Side-chain substitutions in a minibinder against a DNA binding protein

The site on this DNA binding protein mixes hydrophobic and charged side chains, largely on β-strands. A binder has to cover the greasy groups while compensating any polar groups that it takes out of water.

Target sequence, possibly a single domain: MPINLKIRKNEADKPKVKEIQDGYFFKRHNDVRIIRELESGVCCTIDLSDLSIRYYVNMQELKKMLSDWGSEVEIIRPKQANVNIGFEWRDAK

Starting minibinder, 67 residues: MARRYARILEAVLPPEGSREIRLEIPAGGVEVPAEEAEARYRLIAEGLAKYPDSGATLRPLPRRRAQ

Co-folded model of the target and the binder:
């Protein structure tokens, strides 16, 4: 079964930055991050491949940055994502 | 001392807009300090939990030895 990226069909079905809420994802190039909004109103994004984290003052600042990136960014709804993430500890000998 | 790695297996979009996205993870994984990994993993897990109907799967982070 192929796991490679398939061709997008229709921009009309594409989520927009204004729709973003806590728990959404975005993809830029090969980086996929989950968007979280904290109780303080501060937002963060966490890279799903390496757990790197960036903070933003609030959701509006994050949305502004994503809008500035324009077509480089793909918004992903949580209900349209099938995310299978696992982590493991490794010992060095 | 245990080294701390993250390995993402894959992320796949559901059938209704059918797109498959696969994350590329460096061979040998990525080292993340344990305290940071646990906190960030929790943030991811809590975000996924907001949408229980999404079909998302997050495997439990193995606990470090109690010491």
């Amino acid at each position: 079964m192929p796991i490679n990226l398939k061709i997008r069909k229709n921009e009309a079905d594409k989520p927009k930055v204004k729709e973003i809420q806590d728990g959404y994802f975005f993809k830029r190039h090969n980086d996929v991050r989950i968007i979280r909004e904290l109780e303080s109103g501060v937002c963060c994004t966490i890279d799903l491949s390496d757990l790197s984290i960036r903070y933003y003052v609030n959701m509006q600042e994050l949305k502004k940055m994503l809008s500035d990136w324009g077509s480089e960014v793909e918004i992903i709804r949580p209900k349209q994502a099938n995310v299978n993430i696992g982590f493991e500890w490794r010992d060095a000998k | 001392m245990a080294r701390r790695y993250a390995r993402i297996l894959e992320a796949v979009l559901p059938p209704e807009g059918s797109r498959e996205i696969r994350l590329e993870i460096p061979a040998g994984g990525v080292e993340v300090p344990a305290e940071e990994a646990e906190a960030r993993y929790r943030l991811i897990a809590e975000g996924l939990a907001k949408y229980p109907d999404s079909g998302a799967t997050l495997r439990p982070l193995p606990r470090r030895r109690a010491q």

All structures and binding outcomes here were computed, not measured. Each candidate was made from, and compared with, the best design so far, called the parent sequence. Residues belong to the binder unless marked as the target's.

Given A6L, V30L and S54R, the first candidate was expected to bind about as well as the parent sequence. In strand 1, Leu6 kept alanine's contact with target Phe87 and also reached target Leu51. Leu30 lay against target Asp50 as valine had, and loop residue 54 remained peripheral.

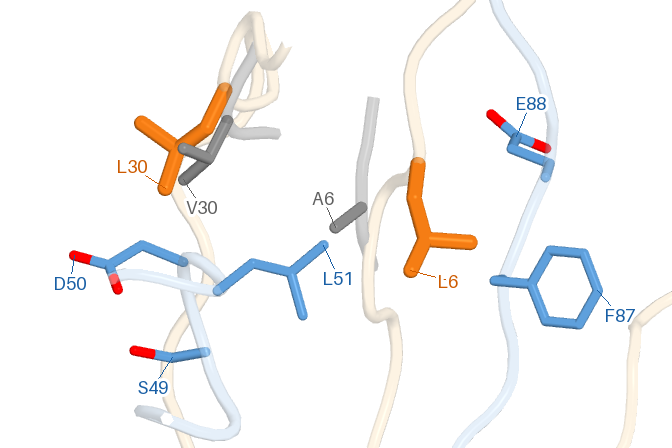
A6L and V30L near target Asp50, Leu51 and Phe87, with old side chains gray, new ones orange and target residues blue. Throughout, dashed lines are the polar contacts of just the one model drawn; the text goes by what most predictions agree on, which may be fewer bonds.

Once R3K, I8V and L23I were introduced, the predicted interaction persisted essentially unaltered. Lys3 gained backbone pairing with target Ala92, while the shorter Val8 lost target Leu48, Ile85 and Phe87. Loop residue Ile23 traded target Leu48 for Ser49. Gains and losses may have cancelled.

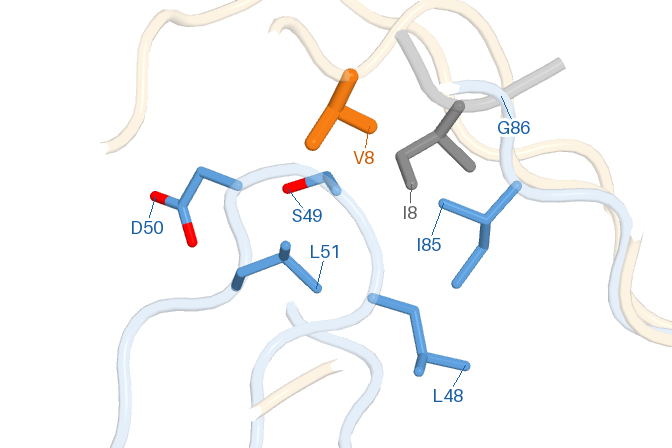
I8V near target Leu48, Ser49 and Ile85, with the old binder laid onto the new pose.

For A6F, P14M and R22Y, modelled binding held steady. The larger Phe6 reached beyond target Phe87 to Leu51 and Trp89, Met14 paired with the backbone of target Asn82, and residue 22 still had no lasting contact. The added contacts brought no net benefit.

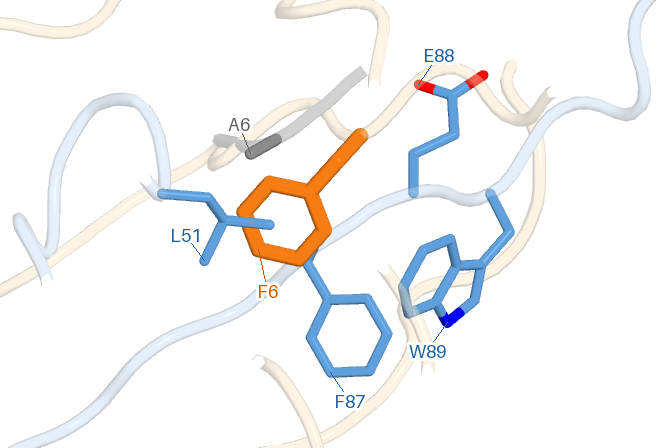
A6F beside target Leu51, Phe87 and Trp89.

With V32L, Y51N and P60F introduced, predicted affinity stayed about level. Leu32 still met target Leu51. Loop residue Asn51 preserved tyrosine's hydrogen bond to the backbone of target Asp22 but lost target Gly23, while Phe60 reached target Trp89, which proline had not.

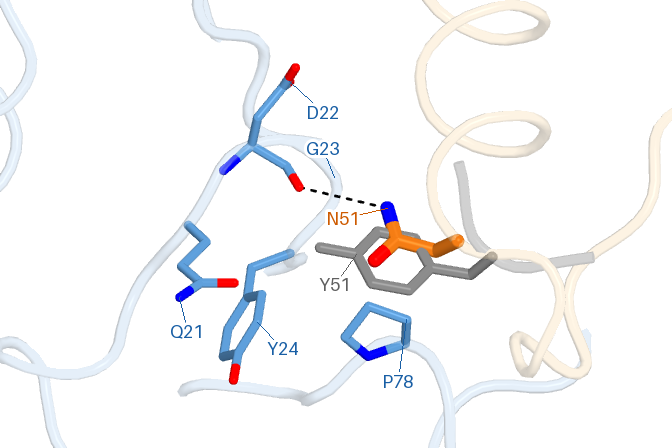
Y51N near target Asp22, Gly23 and Pro78.

Given E10I, R22K and L48S, the candidate was expected to fall short of the parent sequence. Ile10 gained packing against target Leu48 and Ile85, and Lys22 stayed off the interface. In the helix, the small, polar Ser48 largely gave up leucine's contact with target Phe25, a hydrophobic loss that may have outweighed the gain.

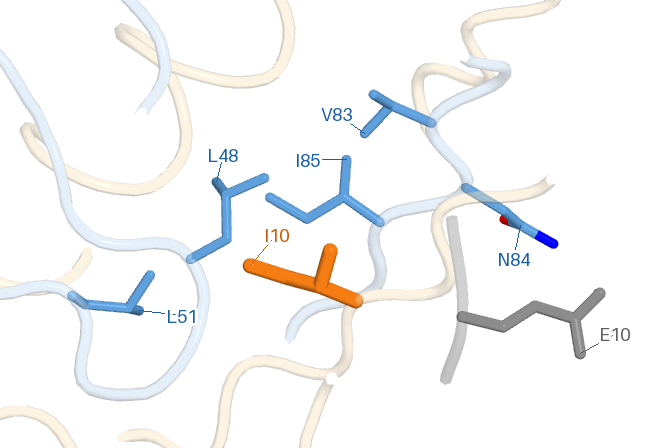
E10I near target Leu48 and Ile85, with the old binder laid onto the new pose.

Once Y41M, Y51R and L61M were introduced, modelled binding remained much the same. Met41 added target Leu51 to its contact with target Phe87, and Met61 exchanged packing on target Phe87 and Trp89 for backbone pairing with the former. Arg51 lost the hydrogen bond to target Asp22.

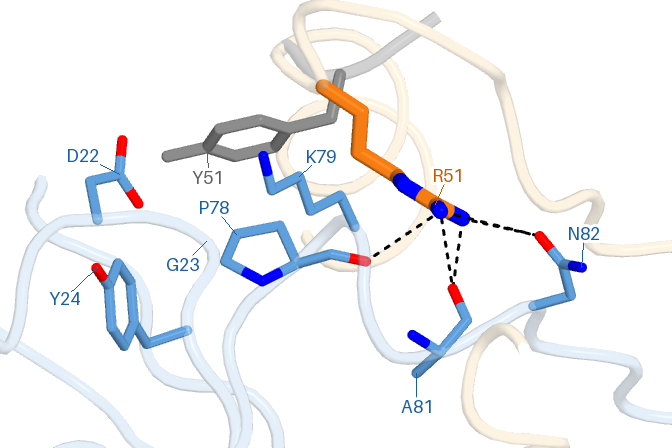
Y51R near target Asp22 and Pro78.

The prediction for A2V, R3K and L58A was that binding held steady. Residues 2 and 3 only grazed the target. In strand 3, Ala58 lost most of leucine's contact with target Ile85, but Tyr41 now met that residue, perhaps compensating.

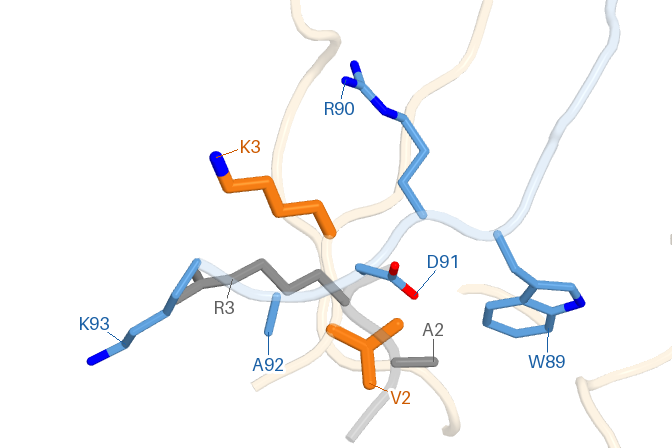
R3K and A2V near target Arg90, Asp91 and Ala92.

With Y5L, E38L and K50P introduced, predicted affinity fell sharply, and the binder could not be placed reliably. Previously Tyr5 had been peripheral, Glu38 had rested on target Trp89, and Lys50 had formed a salt bridge with target Asp22. Proline removed that positive charge and may have distorted the helix.

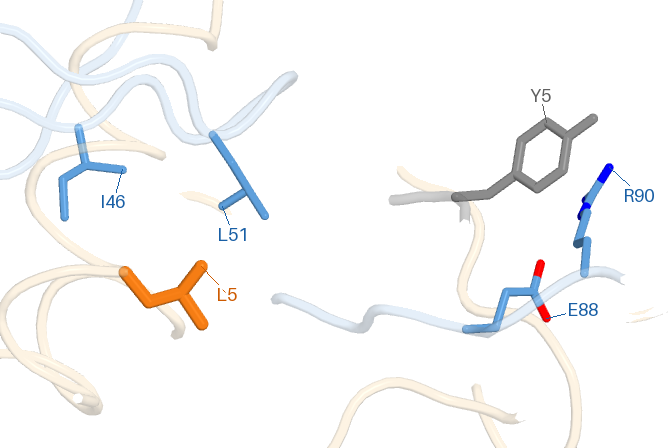
Y5L near target Glu88 and Arg90, with the variant laid onto the earlier pose.

Given E10D, G47I and K50E, the candidate was expected to bind less well than the parent sequence, and its pose was uncertain. Glu10 and Gly47 had made only glancing contacts. A bulky Ile47 might crowd target Ile34 and Arg36, while Glu50 would replace attraction to target Asp22 with repulsion.

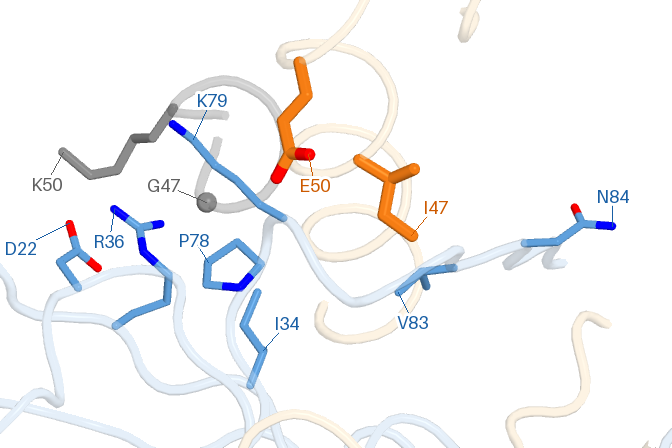
G47I and K50E near target Asp22, Ile34 and Arg36, laid onto the earlier pose.

Once G47A, K50R and L58F were introduced, the predicted interaction strengthened greatly. Ala47 set a methyl group against target Arg36, Arg50 kept the salt bridge to target Asp22, and Phe58 reached target Phe87 as well as Ile85. Glu10 and Val12 gained backbone pairing with target Gly86 and Asn84. Alanine's helix preference and the larger ring may both have helped, though neither was tested alone. This candidate became the parent sequence.

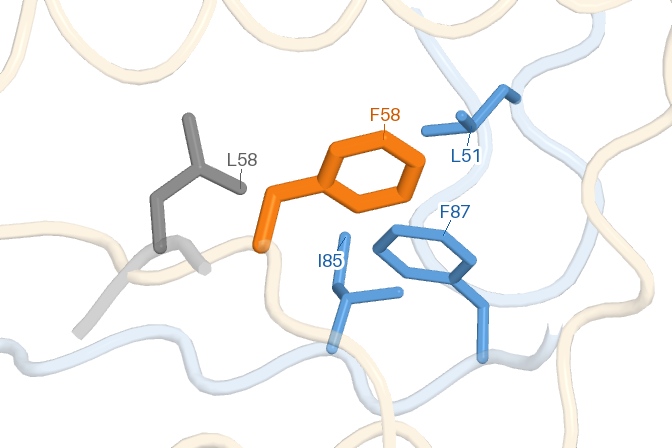
L58F near target Leu51, Ile85 and Phe87, with the old binder laid onto the new pose.

For E10D, A34S and A37T, modelled binding deteriorated severely, leaving no dependable pose. Glu10 had paired with target Gly86, while in the helix Ala34 had rested on target Trp89 and Ala37 had grazed target Leu51. Aspartate suits strands poorly, and serine and threonine suit helices less than alanine, so the fold may have suffered.

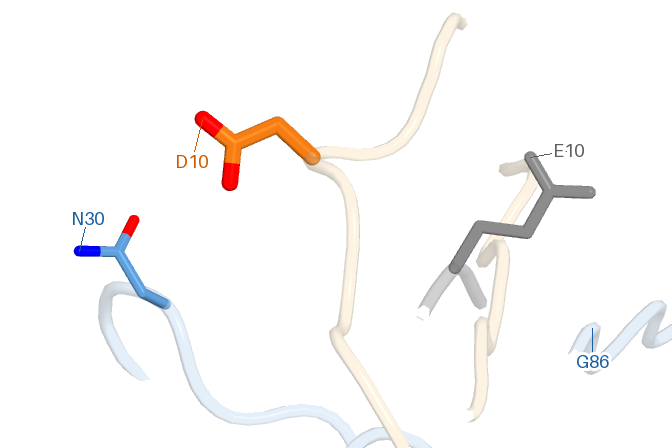
E10D near target Asn30 and Gly86, laid onto the earlier pose.

With A6L, L9T and V12S introduced, predicted affinity fell. Leu6 only skimmed target Phe87, where alanine had packed, and Thr9 and Ser12 lost backbone pairing with target Gly86 and Asn84. Since A6L had been tolerated earlier, the polar substitutions were the likelier cause of this looser strand.

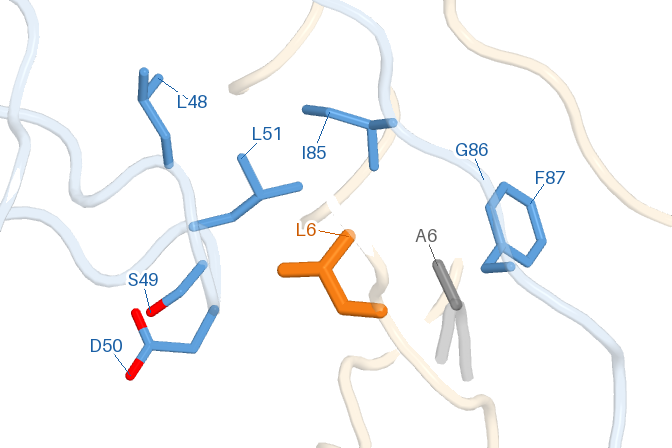
A6L near target Leu51 and Phe87, with the old binder laid onto the new pose.

Given V12N, L23N and A37W, the candidate was expected to fall far short of the parent sequence. Asn12 retained its backbone pairing, but the polar Asn23 lost leucine's contacts with target Val32 and Leu48. Trp37 reached target Leu51, Ile85, Phe87 and Trp89, yet this broad new packing did not rescue the design.

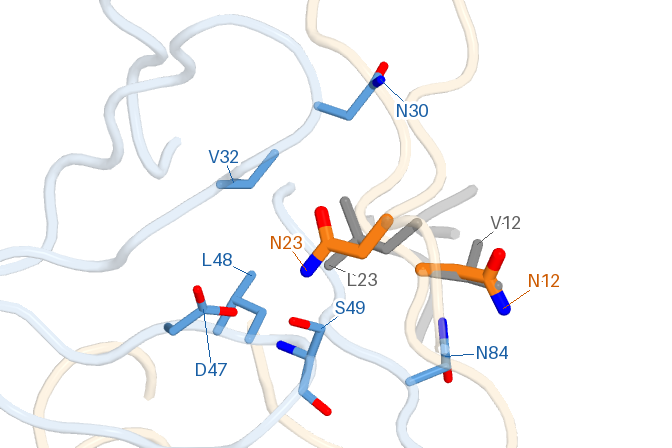
L23N and V12N near target Val32, Leu48, Ser49 and Asn84.

Once L13N, L48Y and G55I were introduced, the modelled interaction weakened greatly. Asn13 gave up leucine's packing on target Phe25, Leu48 and Ile76, and Tyr48 lost target Val83. Ile55 lost glycine's hydrogen bonds to target Ala81, Asn82 and Val83, possibly because a branched residue could not adopt the same backbone shape.

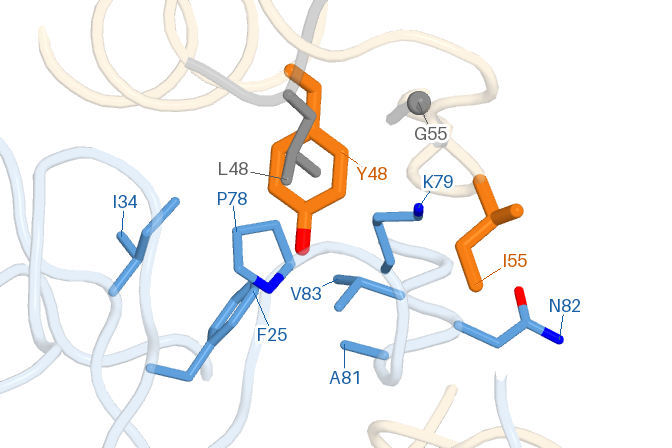
L48Y and G55I near target Phe25, Ile34, Asn82 and Val83.

The prediction for E10L, V12I and A56L was that binding deteriorated markedly. Leu56 packed against target Val83 and Ile85, more than alanine had, but residues 10 and 12 lost their backbone pairing. The binder shifted and touched the target's N-terminal segment, suggesting that the extra bulk did not fit the original arrangement.

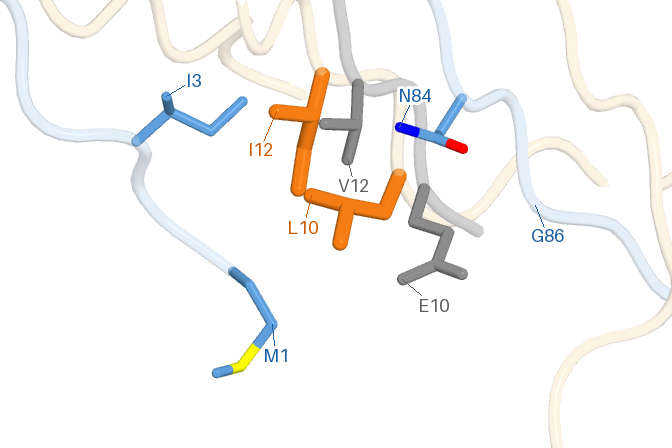
E10L and V12I near target Ile3, Asn84 and Gly86.

With Y5R, E31A and R40E introduced, predicted affinity dropped steeply, and no reliable pose emerged. Tyr5 had paired with the backbone of target Arg90, Glu31 had formed a salt bridge with it, and Arg40 had hydrogen-bonded to the backbone of target Leu51. Ala31 could not supply that charge, nor could the Glu40 side chain donate that bond.

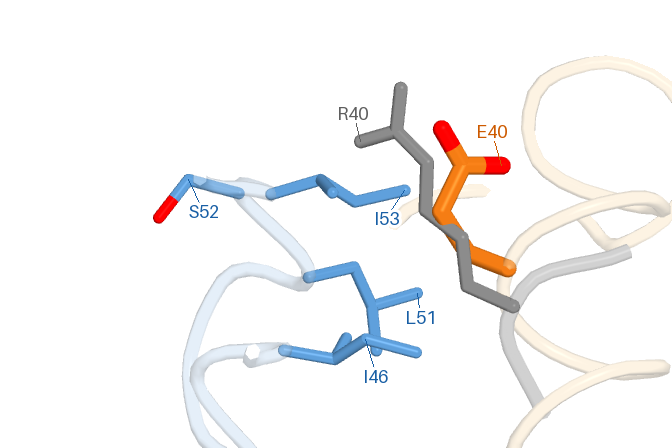
R40E near target Ile46, Leu51 and Ile53.

Given A11Q, L48V and R59S, the candidate was expected to bind far less well than the parent sequence, and its placement was unresolved. Ala11 had lain near target Leu48 and Ile85, perhaps leaving glutamine little room. Valine may have been too short to replace binder Leu48 against target Phe25, Ile34 and Val83. Arg59 had paired with the backbone of target Ile85 and Phe87.

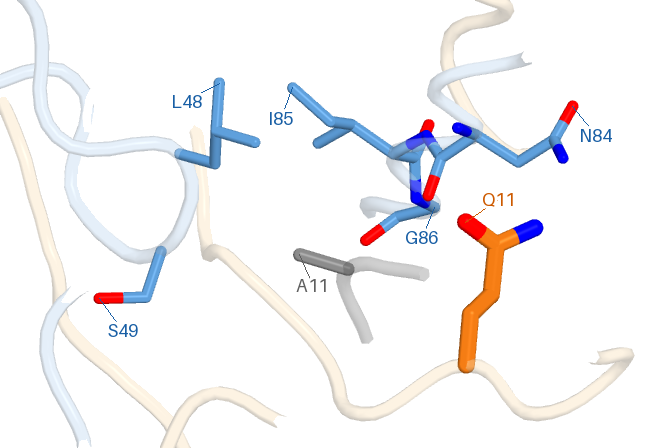
A11Q near target Leu48, Asn84 and Ile85, laid onto the earlier pose.

Once R7E, V32R and A56S were introduced, the predicted interaction weakened greatly. Glu7 formed a salt bridge with target Arg90 but lost arginine's salt bridge and backbone pairing with target Glu88. Arg32 and Ser56, at formerly marginal positions, hydrogen-bonded to target Asp50 and Ala81. The pose shifted, however, and Glu10 came unpaired, so the new bonds apparently did not repay the disruption of strand 1.

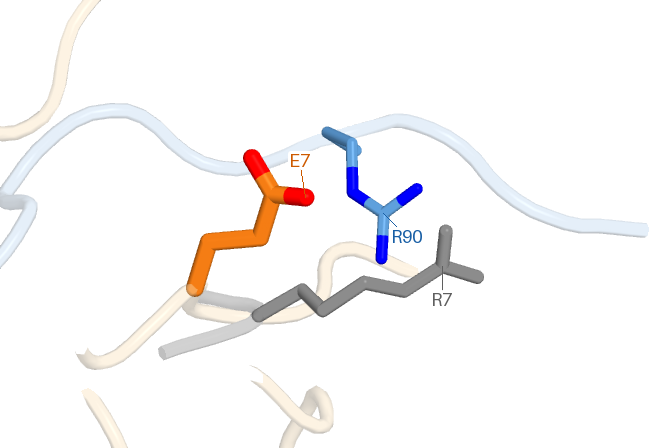
R7E beside target Arg90, with the old binder laid onto the new pose.

For P14S, T57R and L61S, modelled binding improved greatly. Ser14, which has the backbone NH that proline lacks, paired with target Asn82 instead of merely resting on it. Arg57 kept backbone pairing with target Val83 and Ile85 but lost threonine's bond to target Asn84. Ser61 stayed paired with target Phe87, and Pro52 gained pairing with target Gln80. Extended backbone bonding may explain the gain, and all three substitutions were kept.

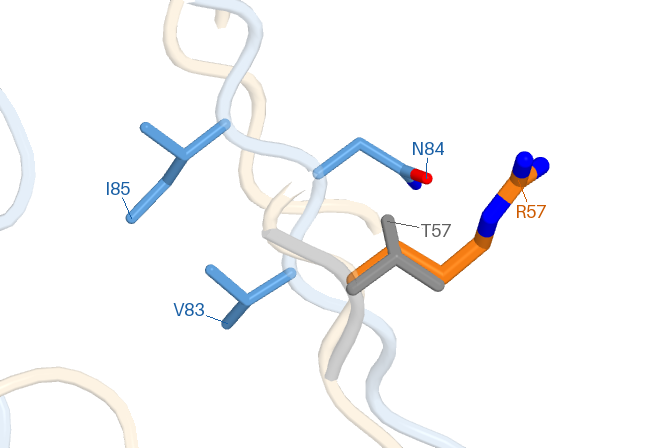
T57R beside target Val83, Asn84 and Ile85.

The best design combined P14S, G47A, K50R, T57R, L58F and L61S, and was predicted to bind far better than the start.

Final sequence: MARRYARILEAVLSPEGSREIRLEIPAGGVEVPAEEAEARYRLIAEALARYPDSGARFRPSPRRRAQ

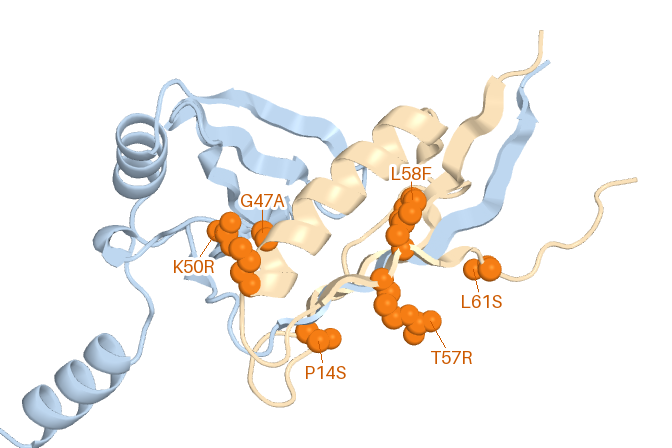
The final complex, with the target pale blue, the binder pale orange and side chains that differ from the start as orange spheres.

Overall, the predictions favored backbone pairing by binder strands 1 and 3 along the target stretch from Ala81 to Ala92, with Leu9, Glu10, Val12, Ser14 and Gly55 in place. They favored hydrophobic Leu13 and Leu48 against target Phe25, an aliphatic residue 23 against target Val32, and an aromatic Phe58 against target Ile85 and Phe87. The favored helix had a small Ala47, a hydrogen-bond donor at 40 and a positive residue 50 facing target Asp22, while Arg7 and Glu31 complemented target Glu88 and Arg90.

Because substitutions came in groups, each preference remained an inference. The predictions argued against polar residues at 13, 23 or 48, proline or glutamate at 50, bulk at 47 or 55, and new side-chain contacts gained at the expense of strand pairing.